# Substitutions in a minibinder against an archaeal universal stress protein

The target is a universal stress protein from Candidatus Bathyarchaeota archaeon.

Target sequence: MFNKITAALDGSESSIKALQYAAHLANQDKAELQIISVIEPLSAAYAGGSTSAYNEVHLEVTKQQYQKIQQEQTTKLTKQYPDLKITTIIREGRPSTEISQAAEDSDLIVIGHRGHGGILSWMLGSVAKQIVDNCTASVLIIKNPDYCNA

Starting binder sequence: HRFRIIRFVAYAYDDDGDPDRVGLEATLYAPEDISDEEIRRYERRLFSGAEIFGLDPERLRVRIEEQ

Structure prediction before any mutation:
């Protein structure tokens, strides 16, 4: 039985479907659901000199986008699962590092197979292995094939 | 190695008769000491909500593969 499940969300259809699946599992076990979104900082090439102001704008805009997406999904999930305890967090850094750290007390980490080229593009088998090696959580990768629209 | 990799494949039977069309795939990276009974529990729980993904639970065929 799970006590806490962490799901990664970046707004892609794949991550939203994976989140819906994570919420289903959490509701079955009466587990807490944690939703995490990770902002990757701009590379040093983009952040040098006057571009430090661009990085601050990038972080703030992306944070607002993730807050909106997390709120929309939380509202839908709370209507669907009234008793489900949902928490949301936004981290800055490398997705694999930040997800692993945020999920240290989780039994399961749920991620989509594909994303917008951000968080989910690095959730290949090697990154999932790194997460499992660094914590006790299992990692579940949800792949909705080319029929994600079906 | 310190983990097991278990792949769950649910085939979506459709009226065109393609029994090999994959409707949903889940890959579990689990600690090495996960039991076979716990893996079967994963299968039952993973696909109890097949309707969420537009799959018909009465036609659902599931294969478990360890890698």

All structures and effects on binding described here are computed rather than measured.

## Round 1: F47K

F47K replaces a phenylalanine in the binder's helix that has no stable target contact. The substitution is expected to enhance affinity, and the variant becomes the current lead. K47 also lacks a partner, so the benefit is probably indirect. Binder L24 now packs against target N144 and binder Y42 against target L140. Binder R45 gains a backbone hydrogen bond with target Y21, while binder G49 loses one with target H24.

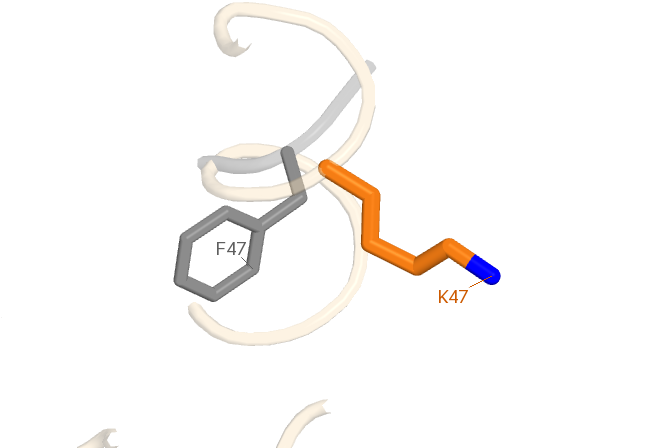
F47K, with the old side chain gray and the new one orange; target residues, blue in close-ups, are too distant to appear here. Here and below, any dashes link polar atoms that lie close in one sampled model; the text goes by what most predictions agree on, which may be fewer bonds.

## Round 2: V22L, L46Y, G49E

Binder V22, in the second strand, grazes target P145. In the binder's helix, L46 makes a backbone hydrogen bond with target Y21, and G49 lies beside target Y21 and H24. Replacing all three gives a large predicted loss. No reliable bound arrangement emerges. The larger helix side chains may crowd the target, but their effects are not separated here.

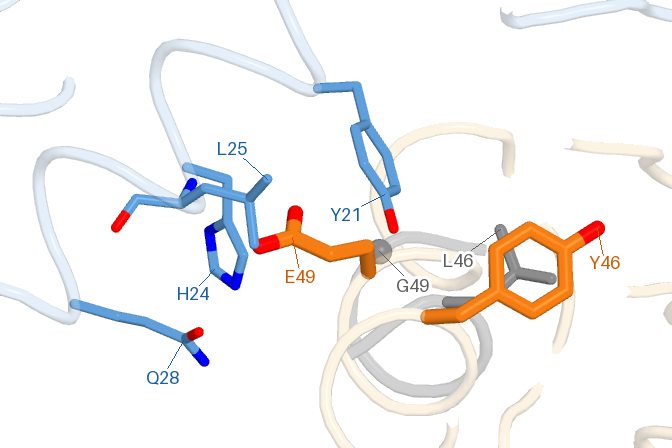
G49E and L46Y with target Y21, H24, L25 and Q28.

## Round 3: T27M, L28Y, F53L

In the binder's second strand, T27 pairs through its backbone with target I141, and L28 rests on target L140. Binder F53, in the helix, contacts target K17, Y21, I142 and N144. Together the substitutions are expected to reduce affinity sharply. The binder cannot be placed reliably; tyrosine may be too bulky at 28, or leucine too small to replace the ring at 53.

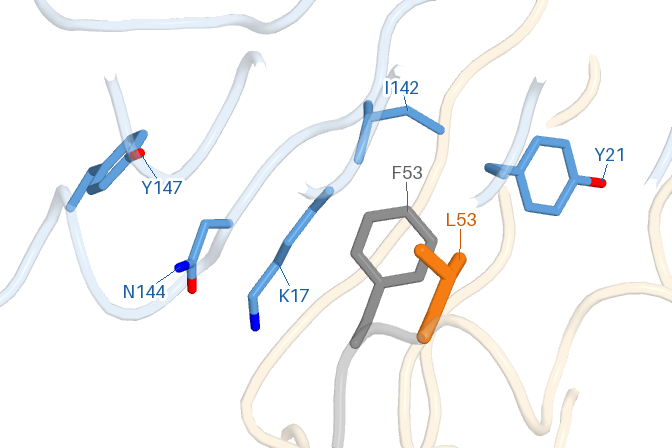
F53L with target K17, Y21, I142 and N144.

## Round 4: A12I, E51D

Neither A12, in the binder's first strand, nor E51, in its helix, consistently touches the target. Predicted affinity is essentially unchanged, and the pair is not adopted. The new residues also lack stable contacts. Binder R45 trades packing on target F2 for a hydrogen bond to target Q28, and binder S48 loses its bonds to target H24 and Q28.

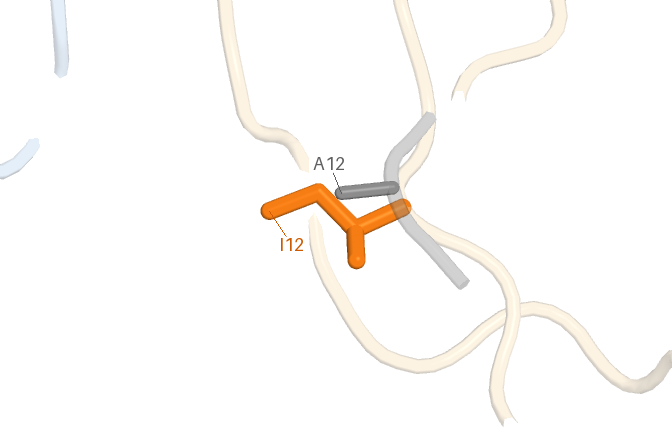
A12I, with no target residue near enough to draw.

## Round 5: Y29W, F53W

Binder Y29, in the second strand, packs against target A128, K129 and I141 and pairs with the backbone of target V139. Binder F53 lies against target K17, Y21, I142 and N144. Changing both to tryptophan brings a predicted loss. W29 keeps the pairing but exchanges target I141 for G125, while W53 exchanges target I142 for P145 and hydrogen-bonds to target Y21. The larger rings may fit less well against these hydrophobic isoleucines.

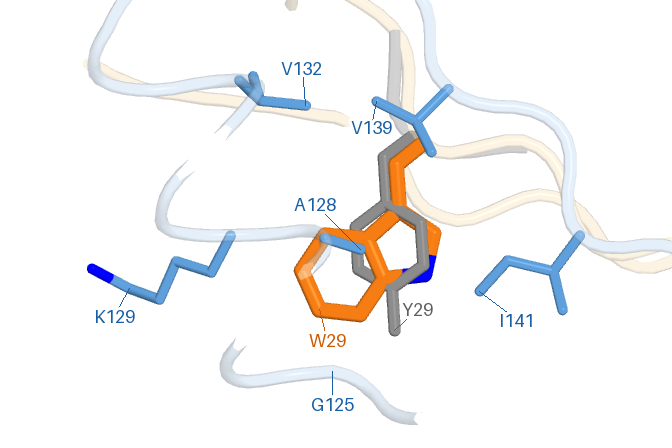
Y29W with target G125, A128, K129, V139 and I141.

## Round 6: E25S, L28M

Binder E25, in the second strand, both packs against target K143 and pairs with its backbone; binder L28 contacts target L140. A large predicted loss follows. S25 retains only the backbone bond, and M28 touches target S138 as well as L140. Serine may give up favorable contact with the positive lysine, and flexible methionine may fit less snugly than leucine.

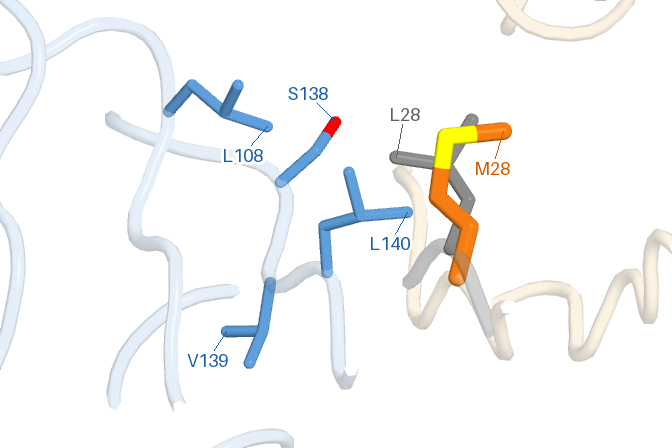
L28M with target L108, S138, V139 and L140.

## Round 7: E25P, A26D

These substitutions replace binder E25, paired with target K143, and its neighbor A26, which brushes target L140, I141 and I142. They are expected to reduce affinity greatly. D26 forms a salt bridge with target K143 and P25 meets target Y21 and I142, but the backbone bond at 25 disappears. Proline lacks an amide hydrogen and probably disrupts strand pairing.

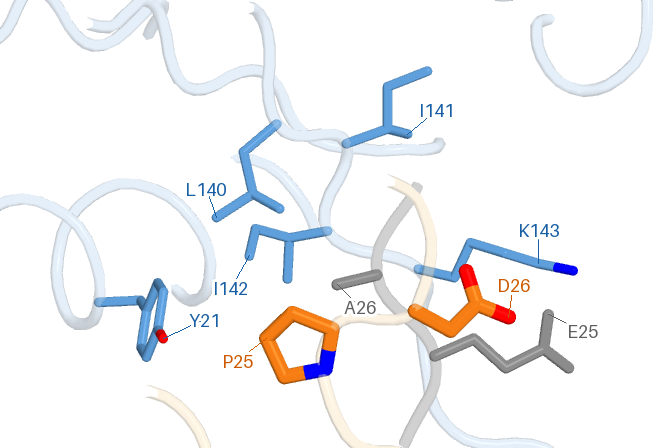
E25P and A26D with target Y21 and L140 through K143.

## Round 8: R21Q, A30G, L46I

In the binder's second strand, R21 forms a salt bridge with target D146 and A30 skims target S138. Binder L46 has a backbone bond with target Y21. The result is a predicted loss. Q21 cannot keep the salt bridge, whereas G30 and I46 preserve their contacts; binder F53 no longer packs against target Y21. Lost charge pairing, a looser strand or altered helix packing could each contribute.

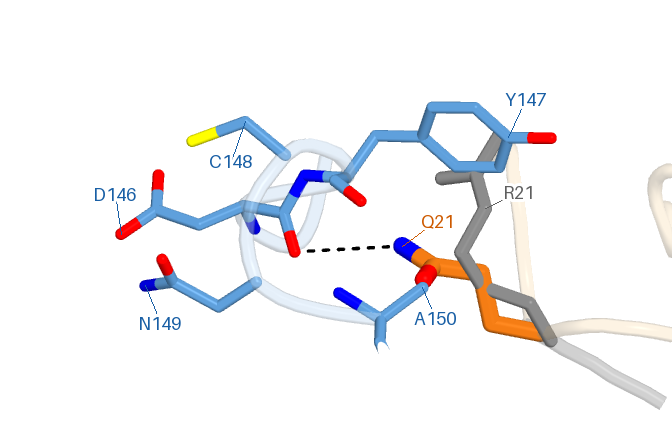
R21Q with target D146 through A150.

## Round 9: D14N, Y42R

Binder D14 is a loop residue without a stable partner, while Y42, in the binder's helix, covers target F2, L108 and L140. The pair of substitutions is expected to reduce affinity. N14 remains unengaged. R42 keeps target F2 and forms a salt bridge with target D29 but leaves both leucines, suggesting that this hydrophobic patch prefers a ring.

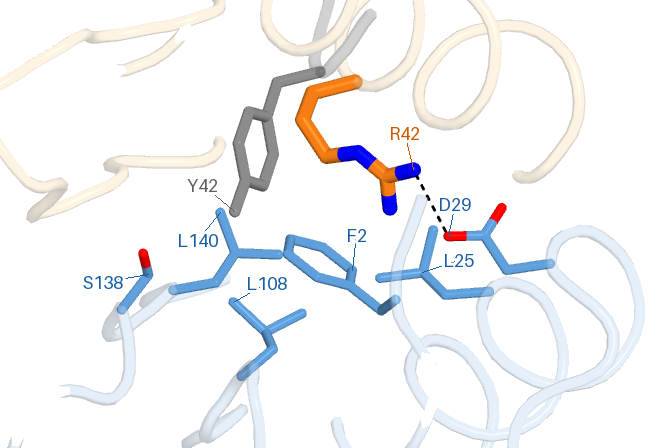
Y42R with target F2, D29, L108 and L140.

## Round 10: G49E

G49E, now made alone, adds a side chain where the binder's helix passes target Y21 and H24. The predicted loss is large. No dependable complex is obtained, plausibly because glutamate cannot fit where the helices approach closely. This substitution could by itself account for the outcome of round 2.

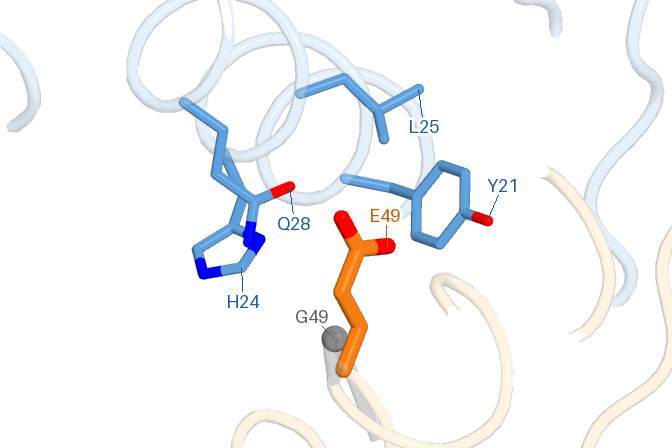
G49E with target Y21, H24, L25 and Q28.

## Round 11: E25N

E25N shortens and neutralizes the binder residue that pairs with and packs against target K143. It is expected to reduce affinity. N25 keeps both interactions, so its contacts do not explain the result. Weaker electrostatic attraction to the lysine is one possibility.

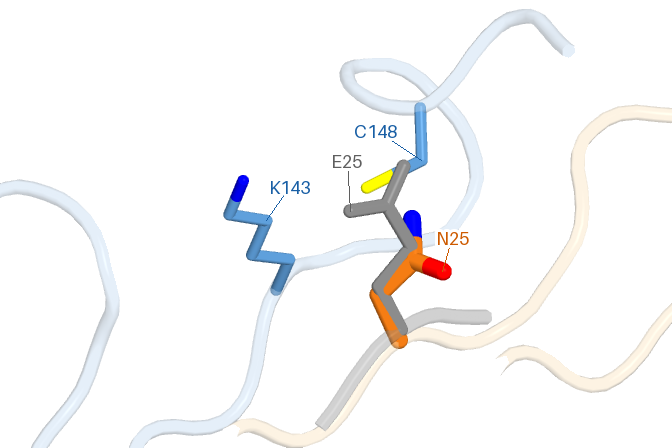
E25N with target K143 and C148.

## Round 12: Y42F

Y42F removes the hydroxyl from the binder ring lying on target F2, L108 and L140. This yields a predicted loss. F42 touches the same residues, while nearby binder R45 leaves target F2 and hydrogen-bonds to target L25 and Q28. The hydroxyl appears to matter, although the contacts do not show why.

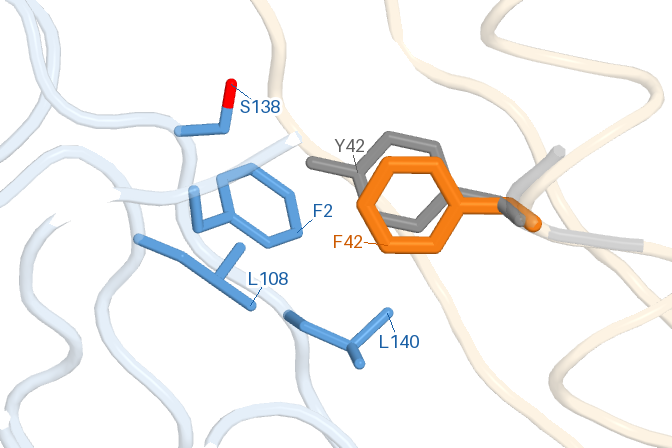
Y42F with target F2, L108, S138 and L140.

## Round 13: H1Q, E51D, V62I

At the binder's N-terminus, H1 packs against target D133. Binder E51, in the helix, and V62, in the third strand, have no lasting target contacts. The combination gives a predicted gain and becomes the current lead. None of the new residues engages the target, and binder Y42 and R45 lose packing on target L140 and F2, respectively. The contacts leave the gain unexplained, and no single substitution can be credited.

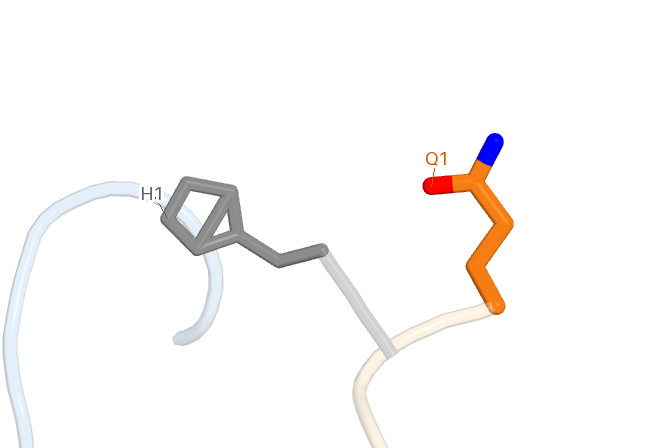
H1Q, with the old binder superposed on the new pose and no target residue near enough to draw.

## Round 14: L28N

L28N puts a polar side chain of similar size where the binder's leucine meets target L140. It is expected to reduce affinity severely. The bound position becomes uncertain, probably because an amide is poorly suited to burial against leucine.

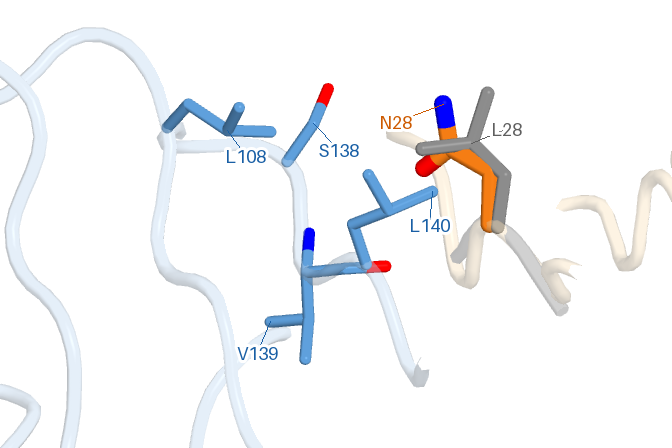
L28N with target L108, S138, V139 and L140.

## Round 15: V9I, R45S

Binder V9, in the first strand, has no stable target contact. Binder R45, in the helix, packs against target L25, forms a salt bridge with target D29 and has a backbone bond with target Y21. The substitutions are expected to enhance affinity, and both enter the current lead. I9 makes no lasting contact. S45 keeps the bond with target Y21, adds a backbone bond with target H24 and hydrogen-bonds to target Q28; binder G49 also regains its bond with H24. The smaller residue may let the helix seat better, though V9I could contribute.

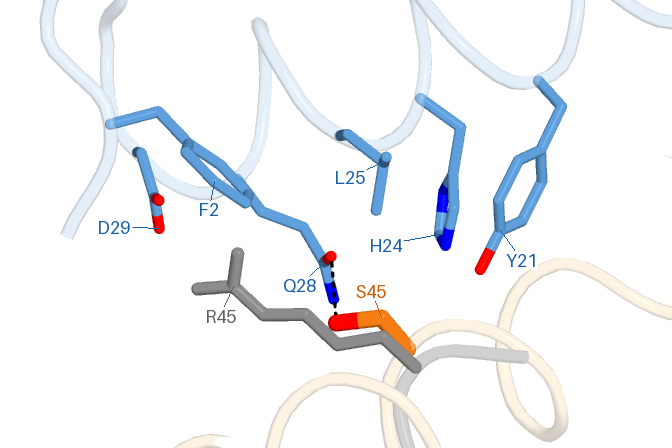
R45S with target Y21, H24, L25, Q28 and D29.

## Round 16: V22F, E25I, L28Q

Along the binder's second strand, V22 lightly touches target P145, E25 pairs with target K143, and L28 sits against target L140. Replacing them produces a large predicted loss. The complex cannot be modelled with confidence. A polar amide at 28 is a likely cause, as in round 14, but is not isolated here.

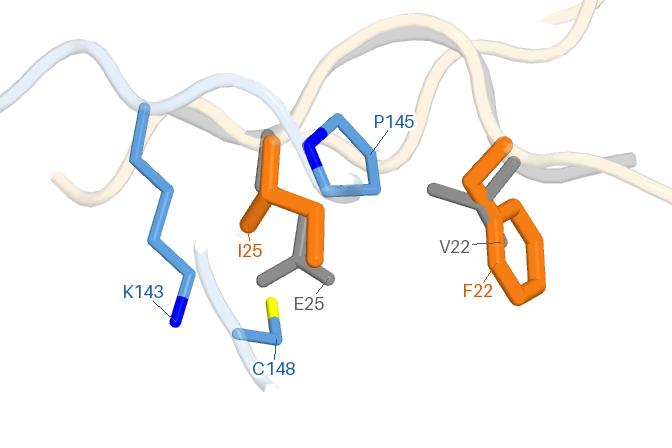
E25I and V22F with target K143, P145 and C148.

## Round 17: A26L, Y29A

Binder A26 makes glancing contact with target L140 through I142. Binder Y29 packs against target A128 and I141 and pairs with target V139. The changes are expected to reduce affinity strongly. With no reliable placement to inspect, crowding at 26 and removal of the ring at 29 both remain plausible causes.

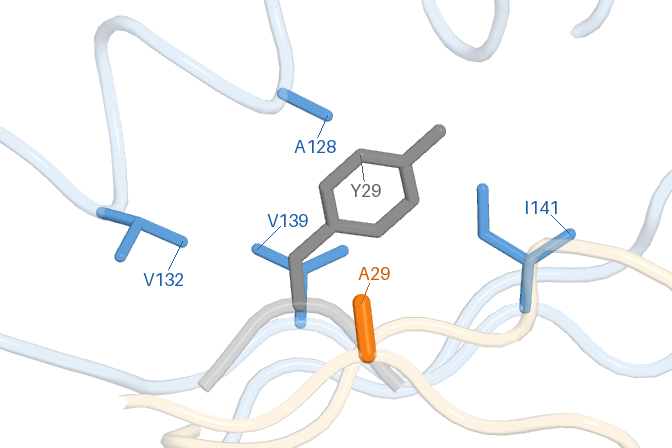
Y29A, with the variant superposed on the earlier pose, beside target A128, V132, V139 and I141.

## Round 18: E38M, L46R

In the binder's helix, E38 has no consistent partner, while L46 packs against target Y21 and makes a backbone bond with it. The outcome is a large predicted loss. M38 gains contact with target F2 and R46 keeps both interactions, so the contacts offer no explanation. Partial burial of the arginine's charge may be responsible.

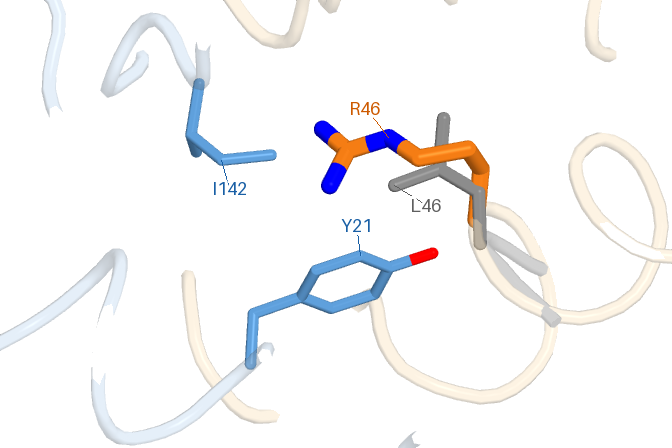
L46R with target Y21 and I142.

## Round 19: A30E, Y42W

Binder A30 grazes target V132 and S138, and binder Y42 rests on target F2 and L108. Enlarging both is expected to reduce affinity greatly. E30 hydrogen-bonds to target S138, and W42 additionally reaches target L25 and L140. However, binder S45 loses its bonds with target H24 and Q28, and binder S48 its bond with Q28. The added bulk may displace the helix.

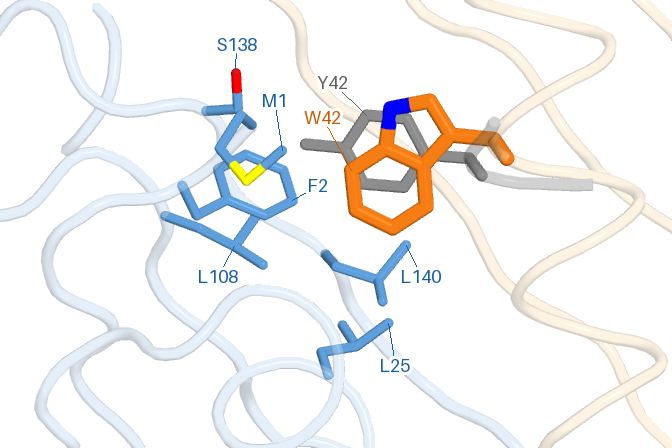
Y42W with target F2, L25, L108 and L140.

## Final design and target preferences

The best design is the lead from round 15, carrying H1Q, V9I, R45S, F47K, E51D and V62I. It shows a large predicted gain over the start, and its interface is modelled with confidence.

Final binder sequence: QRFRIIRFIAYAYDDDGDPDRVGLEATLYAPEDISDEEIRRYERSLKSGADIFGLDPERLRIRIEEQ

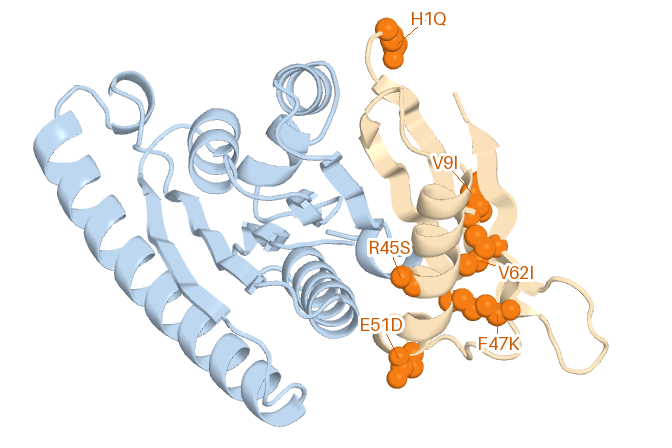
The final complex, with the target pale blue, the binder pale orange and side chains that differ from the start as orange spheres.

The predictions favor a binder strand whose positions 25, 27 and 29 pair with the backbone of target K143, I141 and V139. Single substitutions support glutamate at 25, beside the target lysine, and hydrophobic leucine at 28, against target L140. Evidence for small alanines at 26 and 30, tyrosine at 29 and arginine at 21 comes only from combined changes.

On the binder's helix, the predictions favor tyrosine at 42 over target F2 and L108, leucine at 46 against target Y21, and glycine at 49 beside target H24. Phenylalanine at 53 suits the site formed by target K17, Y21, I142 and N144, while serines at 45 and 48 bond with target H24 and Q28. Of these positions, only 42 and 49 are tested alone, and 48 is never varied.

The predictions disfavor proline in the paired strand, polar residues at 28, and large charged side chains at 46 or 49. Bigger rings and new salt bridges do not ensure a predicted gain. Every adopted round includes a position without stable target contact, so such positions merit exploration while the strand pairing and close helix fit are preserved.